# Tuning an antibody Fv against hspI

The target is the sHSP domain of the mitochondrial small heat shock protein hspI from Dictyostelium discoideum.

Target sequence: KTRGFRSPKTFINESDKGIEIRVELPGFSKENVKIDFSNGLLNIDALNKNTTIQQPSSNNQQVESQHQSLMEFKKSIKLPEDIDVSLIKAIMNNGILEISIPKNSYVKSTTINVQ

Starting Fv: VH: QVQLVQSGAEVKKPGASVKVSCKASGYTFTDNGMEWVRQAPRQGLEWMGEIDPEDGETRLNQKFKDRVTMTRDTSTSTVYMELSSLRSEDTAVYYCARDQAQKKQLYWGQGTLVTVSS VL: DIVMTQTPLSLSVTPGQPASISCRSSQSLSDKYDFGPLYWYLHKPGQPPQLLIYEAIHRASGVPDRFSGSGSGTDFTLKISRVEAEDVGVYYCMQALTDTPTFGGGTKVEIK

This is the structural model for those sequences.
Amino acid sequence: KTRGFRSPKTFINESDKGIEIRVELPGFSKENVKIDFSNGLLNIDALNKNTTIQQPSSNNQQVESQHQSLMEFKKSIKLPEDIDVSLIKAIMNNGILEISIPKNSYVKSTTINVQ
Amino acid sequence: QVQLVQSGAEVKKPGASVKVSCKASGYTFTDNGMEWVRQAPRQGLEWMGEIDPEDGETRLNQKFKDRVTMTRDTSTSTVYMELSSLRSEDTAVYYCARDQAQKKQLYWGQGTLVTVSS
Amino acid sequence: DIVMTQTPLSLSVTPGQPASISCRSSQSLSDKYDFGPLYWYLHKPGQPPQLLIYEAIHRASGVPDRFSGSGSGTDFTLKISRVEAEDVGVYYCMQALTDTPTFGGGTKVEIK
């Protein structure tokens, strides 16, 4: 359960094997989380509509329940721009999102020769 | 319709205590933490601490740690903030707030003015 | 505690014109990987504070797209592309990196 003003905690470790990212996302499951990479940003978008929205009430079953039930979290992580995204692995377990960016996914910079 | 309704304004003398209540409705009380923030006259906002309504655990600003107690009553969906050994500097509007970035819905109580004067 | 310094202390803005508010922290809120746990709130008279931006760059739900946040490290900016009458109030930045969140001193925005 996320407390107070704080965003869920994010832990990032860089090693000789690559970058390991852990994001605490209590209240979310893997079906709630979308991850994409563009322009050097790894974007994590978690959205969970409360199951209460799907429990009809006697008089107002959709609007008020949706506002009370909606959970949303966005996080953007700066990474090198040229990463092979097919090598990125993400696993959601017990409300913790773990993302692995192996070192072999990095694209080396290219030197441009002056002619 | 999430609501946080706070107890009314109080006037206190230095050295006394004040206990402000914050009654929550419109959501499952134990699902979210509750923050307390105050604003002294012509000052900015100051975080006082937070309470987890599920187990009653608190995290308090060290500035207030010896003088502030936060509790909750799950049967009435109410959190309490008690500030003791009041000083004139404690004159402020005290807010409870349920702020969880994951919900993107920010709810604060209406504020409780506490005036400390001799 | 981390000290948050906002500038300017007040702004008087012609309707429809842009506004920019700066927030500087006494120590870095981020590393090379992230933007930092930096939040922007709007406090209108007679209303509770309203969250505008979280994690420095992400707009809270229901906040118009004329509001945008940027920055990382120690230097953060809130921009309003076209100020409207409903945007009047005091804007606060807040850090949540440490166990004691702290707020900036506020920036009062008025329509002239």
């Amino acid at each position: 359960k996320t407390r107070g003003f704080r965003s869920p905690k994010t832990f990032i470790n860089e090693s000789d094997k690559g970058i390991e990212i852990r994001v605490e996302l209590p209240g979310f499951s893997k079906e709630n989380v979308k991850i994409d990479f563009s322009n050097g940003l790894l974007n994590i978008d978690a959205l969970n509509k409360n199951t209460t929205i799907q429990q009809p009430s006697s008089n107002n079953q959709q609007v008020e329940s949706q506002h009370q039930s909606l959970m949303e979290f966005k996080k953007s992580i700066k990474l090198p721009e040229d990463i092979d995204v097919s090598l990125i692995k993400a696993i959601m377990n017990n409300g913790i999102l773990e993302i692995s960016i192996p070192k072999n996914s990095y694209v080396k910079s290219t030197t441009i020769n002056v002619q | 319709q999430v609501q946080l309704v706070q107890s009314g304004a109080e006037v206190k003398k230095p050295g006394a205590s004040v206990k402000v209540s914050c009654k929550a409705s419109g959501y499952t009380f134990t699902d979210n933490g509750m923050e307390w923030v105050r604003q002294a006259p012509r000052q900015g906002l100051e975080w006082m601490g937070e309470i987890d309504p599920e187990d009653g655990e608190t995290r308090l600003n060290q500035k207030f740690k010896d003088r502030v107690t936060m509790t909750r009553d799950t049967s009435t969906s109410t959190v309490y903030m008690e500030l003791s050994s009041l000083r004139s500097e404690d004159t402020a509007v005290y807010y409870c707030a349920r702020d969880q970035a994951q919900k993107k819905q920010l709810y604060w109580g209406q504020g409780t003015l506490v005036t400390v004067s001799s | 505690d981390i000290v948050m310094t906002q500038t300017p202390l007040s702004l008087s803005v012609t309707p429809g014109q842009p506004a920019s508010i700066s927030c500087r922290s006494s120590q870095s809120l981020s590393d090379k990987y992230d933007f930092g746990p930096l939040y922007w709130y709007l406090h209108k008279p007679g209303q509770p504070p309203q969250l505008l931006i979280y994690e420095a760059i992400h707009r809270a739900s229901g906040v118009p797209d004329r509001f945008s946040g940027s920055g990382s490290g120690t230097d953060f900016t809130l921009k309003i592309s076209r100020v409207e009458a409903e945007d009047v109030g005091v804007y606060y930045c807040m850090q949540a990196l440490t166990d004691t969140p702290t707020f900036g001193g506020g920036t009062k925005v008025e329509i002239k």

All structures and binding outcomes here are computed predictions, not measurements.

## Step 1: H:Gly33→Pro and H:Glu54→Lys

This pair leaves the modelled interaction about the same. (H: and L: mark the binder's heavy and light chains, target residues have no prefix, and each chain is numbered sequentially.)

In CDR-H1, proline meets Thr2 and Arg3, where glycine only grazed Gly4. In CDR-H2, lysine gives up a salt bridge to Lys1, but H:Glu57 takes it over, which may cushion the loss. The starting design remains the current lead.

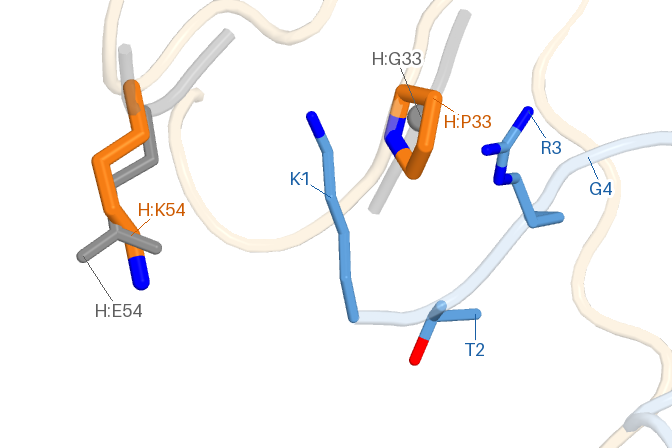
H:Gly33→Pro and H:Glu54→Lys near Lys1 to Gly4, with old side chains gray, new ones orange and target residues blue. These views use one predicted model apiece and draw its polar contacts as dashes; the discussion ignores those that don't recur across predictions.

## Step 2: H:Glu35→Tyr, H:Glu50→Gln and L:Glu55→Tyr

The variant underperforms in silico and is dropped. In a shifted pose, H:Tyr35 hydrogen-bonds to the backbone of Gly4 and Phe5, and H:Gln50 meets Thr2. In CDR-L2, L:Tyr55 trades a salt bridge with Lys75 for a hydrogen bond. Removing acids probably suits this basic surface poorly.

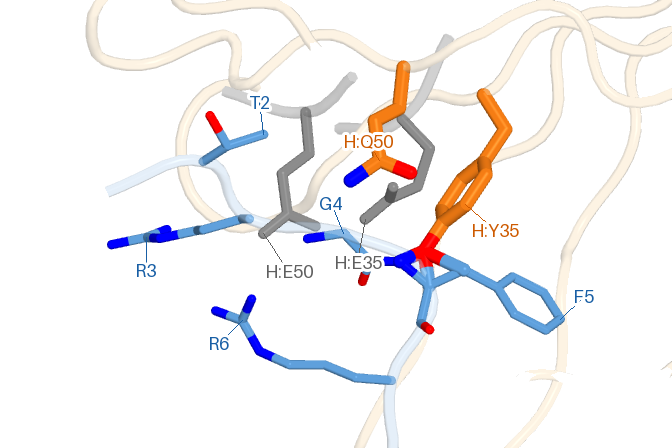
H:Glu35→Tyr and H:Glu50→Gln beside Thr2 to Arg6.

## Step 3: H:Lys103→Met and H:Gln105→His

These CDR-H3 changes are predicted to stabilize the complex greatly, and both enter the current lead. Their own contacts don't explain it: lysine lay against Met71, methionine only brushes Glu72, and H:105 has no steady partner before or after.

The pose shifts, however, and H:Asp52 and H:Glu54 now form salt bridges with Arg6. Shedding a positive charge may favor this arrangement, though neither change is tested alone.

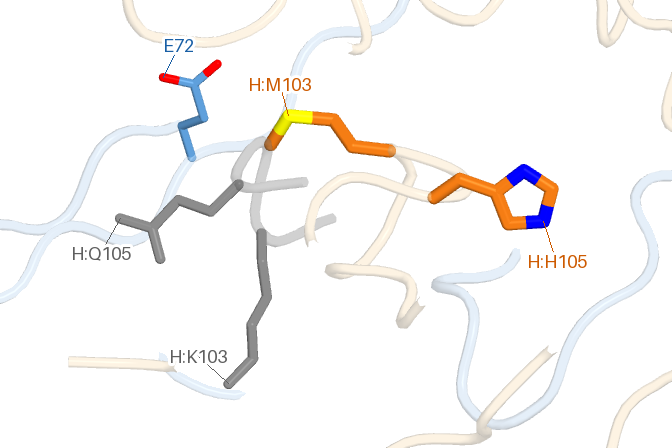
H:Lys103→Met and H:Gln105→His with Glu72, the old binder overlaid on the new pose.

## Step 4: H:Glu57→Lys, H:Lys104→Ala and L:Leu97→Arg

The modelled interaction gets weaker, so the current lead stands. H:Lys57 leans on Phe5, but alanine removes a CDR-H3 hydrogen bond to Arg3's backbone, and L:Arg97 in CDR-L3 hardly reaches Lys1. Extra positive charge near the target's basic N-terminal segment may also hurt.

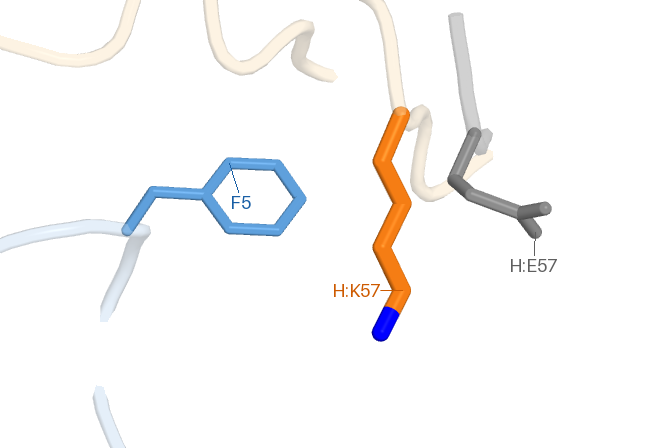
H:Glu57→Lys next to Phe5.

## Step 5: H:Asp99→Trp, H:Gln102→Ile and L:Asp34→Glu

Together these are predicted to destabilize the complex. As the pose moves, tryptophan finds Gly4 and Phe5, and L:Glu34 in CDR-L1 pairs with Lys75. Isoleucine reaches Phe28 and Met71 but cannot reproduce glutamine's hydrogen bond to the Lys74 backbone, a plausible cost.

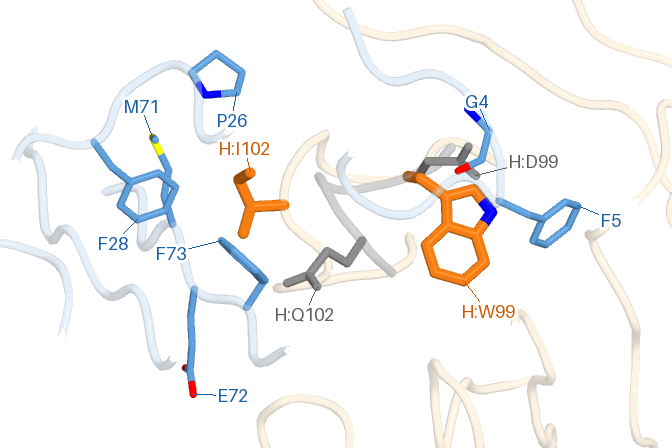
H:Gln102→Ile and H:Asp99→Trp with Gly4, Phe5, Phe28 and Met71, the old binder overlaid on the new pose.

## Step 6: H:Asp52→Asn, H:Gln102→Asn and L:Leu97→Tyr

Predicted binding holds level, and nothing is carried forward. H:Asn52 stays against Phe5 but loses the Arg6 salt bridge. H:Asn102 lets go of Pro8 while preserving the Lys74 bond, and L:Tyr97 settles against Lys1. Gains and losses may cancel.

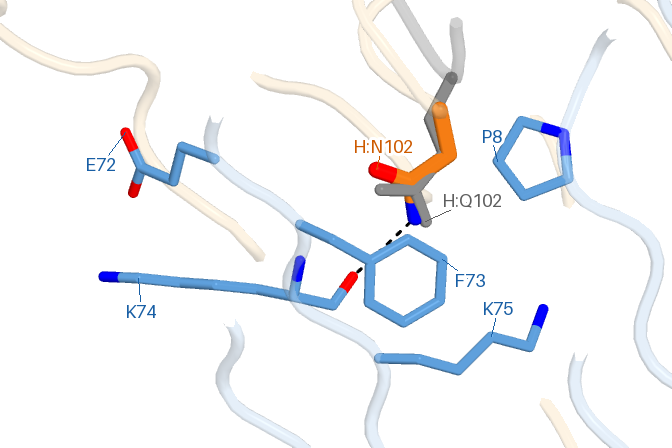
H:Gln102→Asn with Pro8, Phe73 and Lys74.

## Step 7: H:Gly33→Ala, H:Ala101→Gly and H:Met103→Gln

This set probably underperforms in silico and is not kept. H:Ala33 only skims Arg3, H:Gly101 exchanges contact with Pro8 for a backbone hydrogen bond to Ser7, and H:Gln103 bonds to Glu72. The pose shifts and H:Glu50 and H:Asp52 leave Phe5, perhaps outweighing the new bonds.

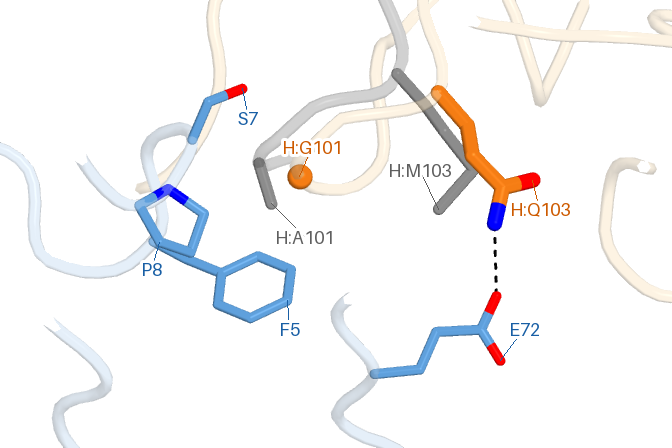
H:Ala101→Gly and H:Met103→Gln near Ser7, Pro8 and Glu72.

## Step 8: H:Ala101→Tyr, L:Ile57→Pro and L:Ala96→Ile

The result is a weaker modelled interaction. Tyrosine keeps Pro8 and adds Phe28, Met71 and a bond to Pro26's backbone, while both light-chain positions remain marginal. The salt bridge from L:Glu55 to Lys75 disappears, possibly because proline disturbs CDR-L2.

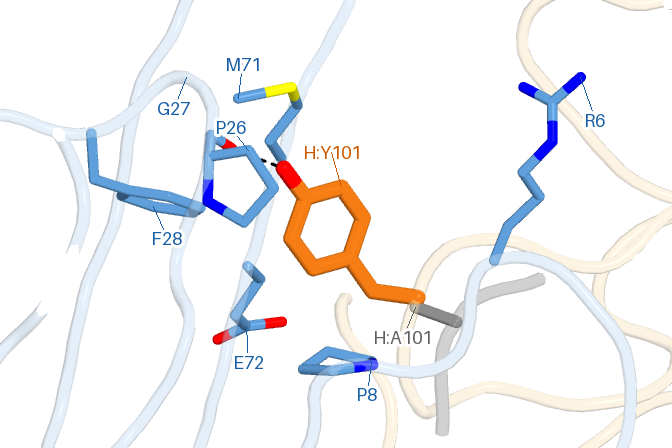
H:Ala101→Tyr among Pro8, Pro26, Phe28 and Met71.

## Step 9: H:Ile51→Val, L:His58→Tyr and L:Ala96→Glu

In silico, this variant roughly ties with the current lead, which stays. L:Tyr58 retains Lys74 and Lys75 and adds a hydrogen bond to Ser76's backbone, L:Glu96 rests against Arg3, and H:51 still scarcely meets Phe5. The added contacts bring no evident benefit.

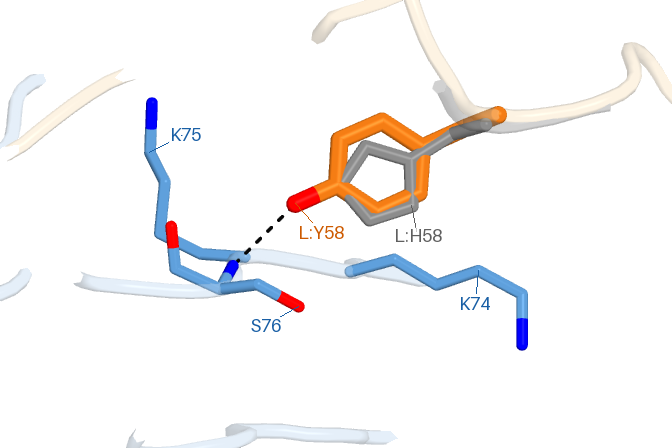
L:His58→Tyr alongside Lys74, Lys75 and Ser76.

## Step 10: H:Gln102→Tyr and L:Tyr33→Lys

The pair is predicted to destabilize the complex. In CDR-L1, lysine gains a salt bridge to Glu14 and keeps the backbone pairing with Lys78. H:Tyr102 reaches Lys9, Thr10 and Glu24 but abandons the Lys74 bond. Its bulk may drive the accompanying pose shift, in which H:Asp52 and H:Glu54 lose their bridges to Arg6.

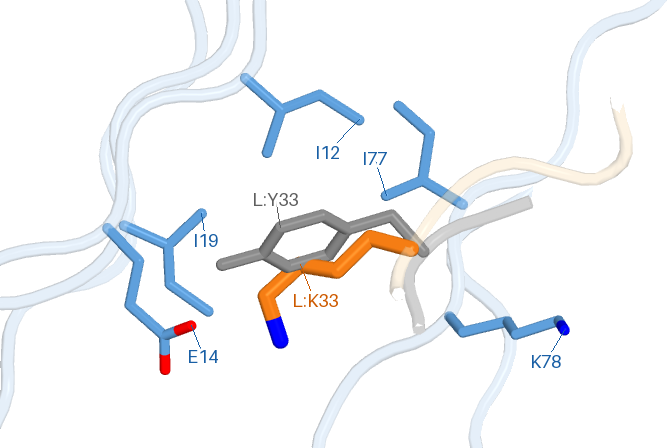
L:Tyr33→Lys with Ile12, Glu14, Ile19 and Lys78.

## Step 11: H:Asn32→Tyr, H:Gly33→Pro and H:Gln102→Asn

This combination slightly outperforms the current lead in silico and replaces it. Proline nestles against Phe5 and Arg6, where glycine offered little, while H:Tyr32 stays peripheral. H:Asn102 keeps Phe73 and the Lys74 bond. Both the proline and this asparagine appear in earlier neutral steps, so the benefit may depend on context.

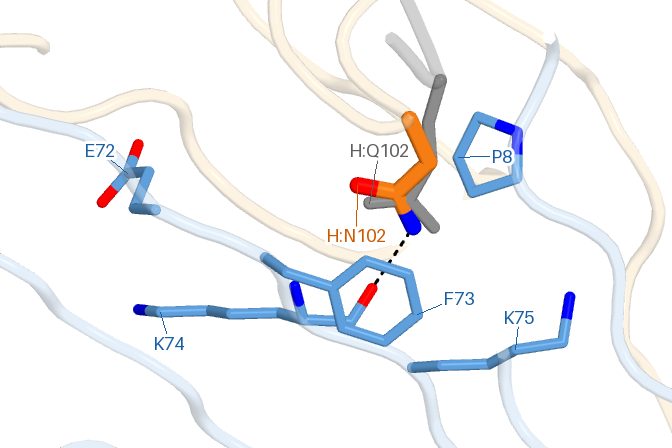
H:Gln102→Asn beside Pro8, Phe73 and Lys74.

## Step 12: H:Asp52→Met, H:Gln100→Tyr and L:Asp99→Arg

Here the modelled interaction weakens. The pose shifts, and methionine contacts Arg3 instead of bridging to Arg6. H:Tyr100 swaps Met71 and Glu72 for Leu70, and L:Arg99 in CDR-L3 finds no lasting partner. Losing acids near the basic segment is again a likely cost.

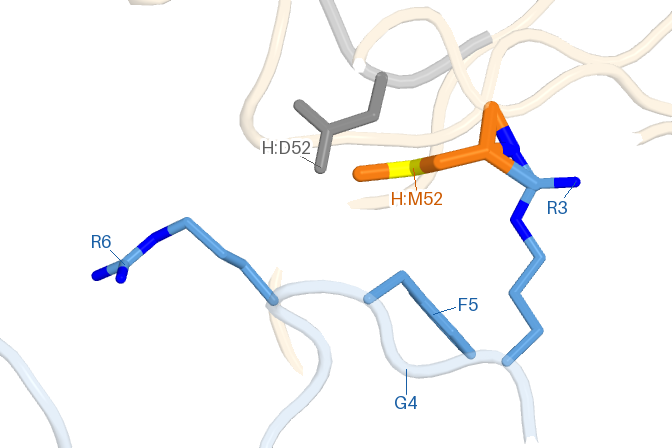
H:Asp52→Met near Arg3 to Arg6.

## Step 13: H:Arg59→Trp, L:Tyr54→Phe and L:Ser61→Lys

These changes are predicted to stabilize the complex slightly, and all join the current lead. In CDR-H2, arginine lay against Gly4 and Phe5, whereas tryptophan covers Lys1 to Arg3. Arg3 also gains a salt bridge to H:Glu35, so a broad, neutral ring may suit this segment better than another cation.

The framework residue L:Phe54 still touches Lys74 but loses tyrosine's hydrogen bond, and L:Lys61 makes firmer contact with Leu70.

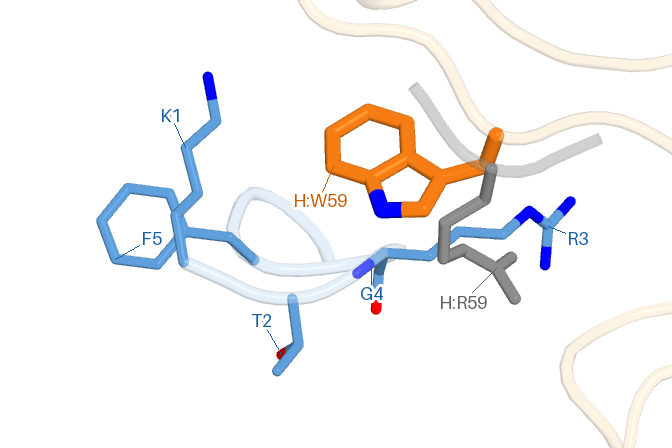
H:Arg59→Trp along Lys1 to Phe5.

## Step 14: H:Pro33→Trp, L:Tyr33→Glu and L:Glu55→Tyr

The variant underperforms in silico by a wide margin. L:Glu33 puts a negative charge beside Glu14, where tyrosine made a hydrogen bond, and L:Tyr55 forfeits the Lys75 salt bridge. H:Trp33 spreads onto Arg3, which loses its bridge to H:Glu35. Repulsion and broken charge pairs probably add up.

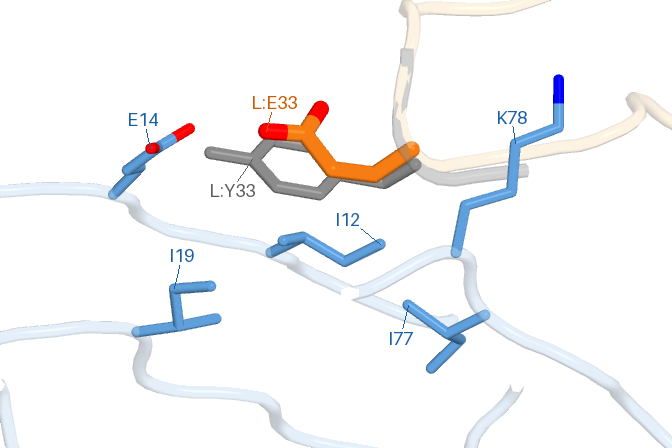
L:Tyr33→Glu with Ile12, Glu14 and Lys78.

## Step 15: H:Glu57→Tyr, H:Ala101→Trp and L:Phe54→Met

The modelled interaction gets weaker, leaving the current lead in place. H:Tyr57 touches Lys1 without the former salt bridge, and L:Met54 stays on Lys74. H:Trp101 gains Pro8, Phe28 and Met71, but its neighbor H:Asn102 loses Phe73, which suggests crowding.

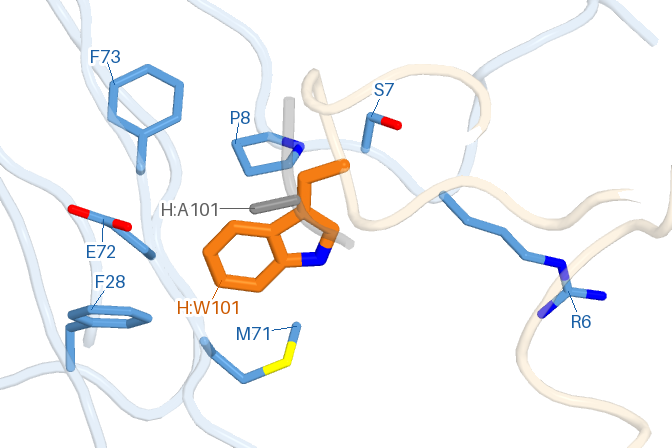
H:Ala101→Trp among Pro8, Phe28, Met71 and Phe73.

## The resulting design

The best design comes from step 13 and also carries the changes of steps 3 and 11. It far outperforms the start in silico, with a confidently predicted interface.

Final Fv: VH: QVQLVQSGAEVKKPGASVKVSCKASGYTFTDYPMEWVRQAPRQGLEWMGEIDPEDGETWLNQKFKDRVTMTRDTSTSTVYMELSSLRSEDTAVYYCARDQANMKHLYWGQGTLVTVSS VL: DIVMTQTPLSLSVTPGQPASISCRSSQSLSDKYDFGPLYWYLHKPGQPPQLLIFEAIHRAKGVPDRFSGSGSGTDFTLKISRVEAEDVGVYYCMQALTDTPTFGGGTKVEIK

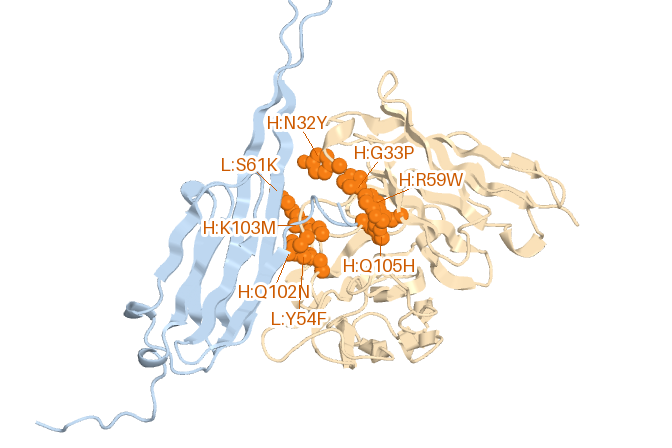
The final complex, with the target pale blue, the binder pale orange and side chains that differ from the start as orange spheres.

## What this target wants from a binder

The predictions favor an acidic heavy-chain surface around the target's N-terminal segment. H:Glu35 and H:Glu50 pair with Arg3; H:Asp52, H:Asp55 and H:Glu57 with Lys1; and H:Asp52 and H:Glu54 with Arg6. H:Pro33, H:Trp47 and H:Trp59 supply nonpolar contact.

Along the strand from Leu70 to Lys78, they favor an amide at H:102 for the Lys74 backbone, compact alanine at H:101, methionine at H:103 and an acid at L:55 for Lys75. Aromatics complete the site, with L:Tyr33 on Ile12 and Glu14, L:Phe35 on Leu41 and Lys78, and L:Phe54 on Lys74.

The predictions argue against an acid facing Glu14, large aromatics at H:99 to H:102, and stripping away interface acids, although H:Glu54→Lys and H:Asp52→Asn occur in neutral steps. Because every step bundles changes, these preferences remain inferences from combinations.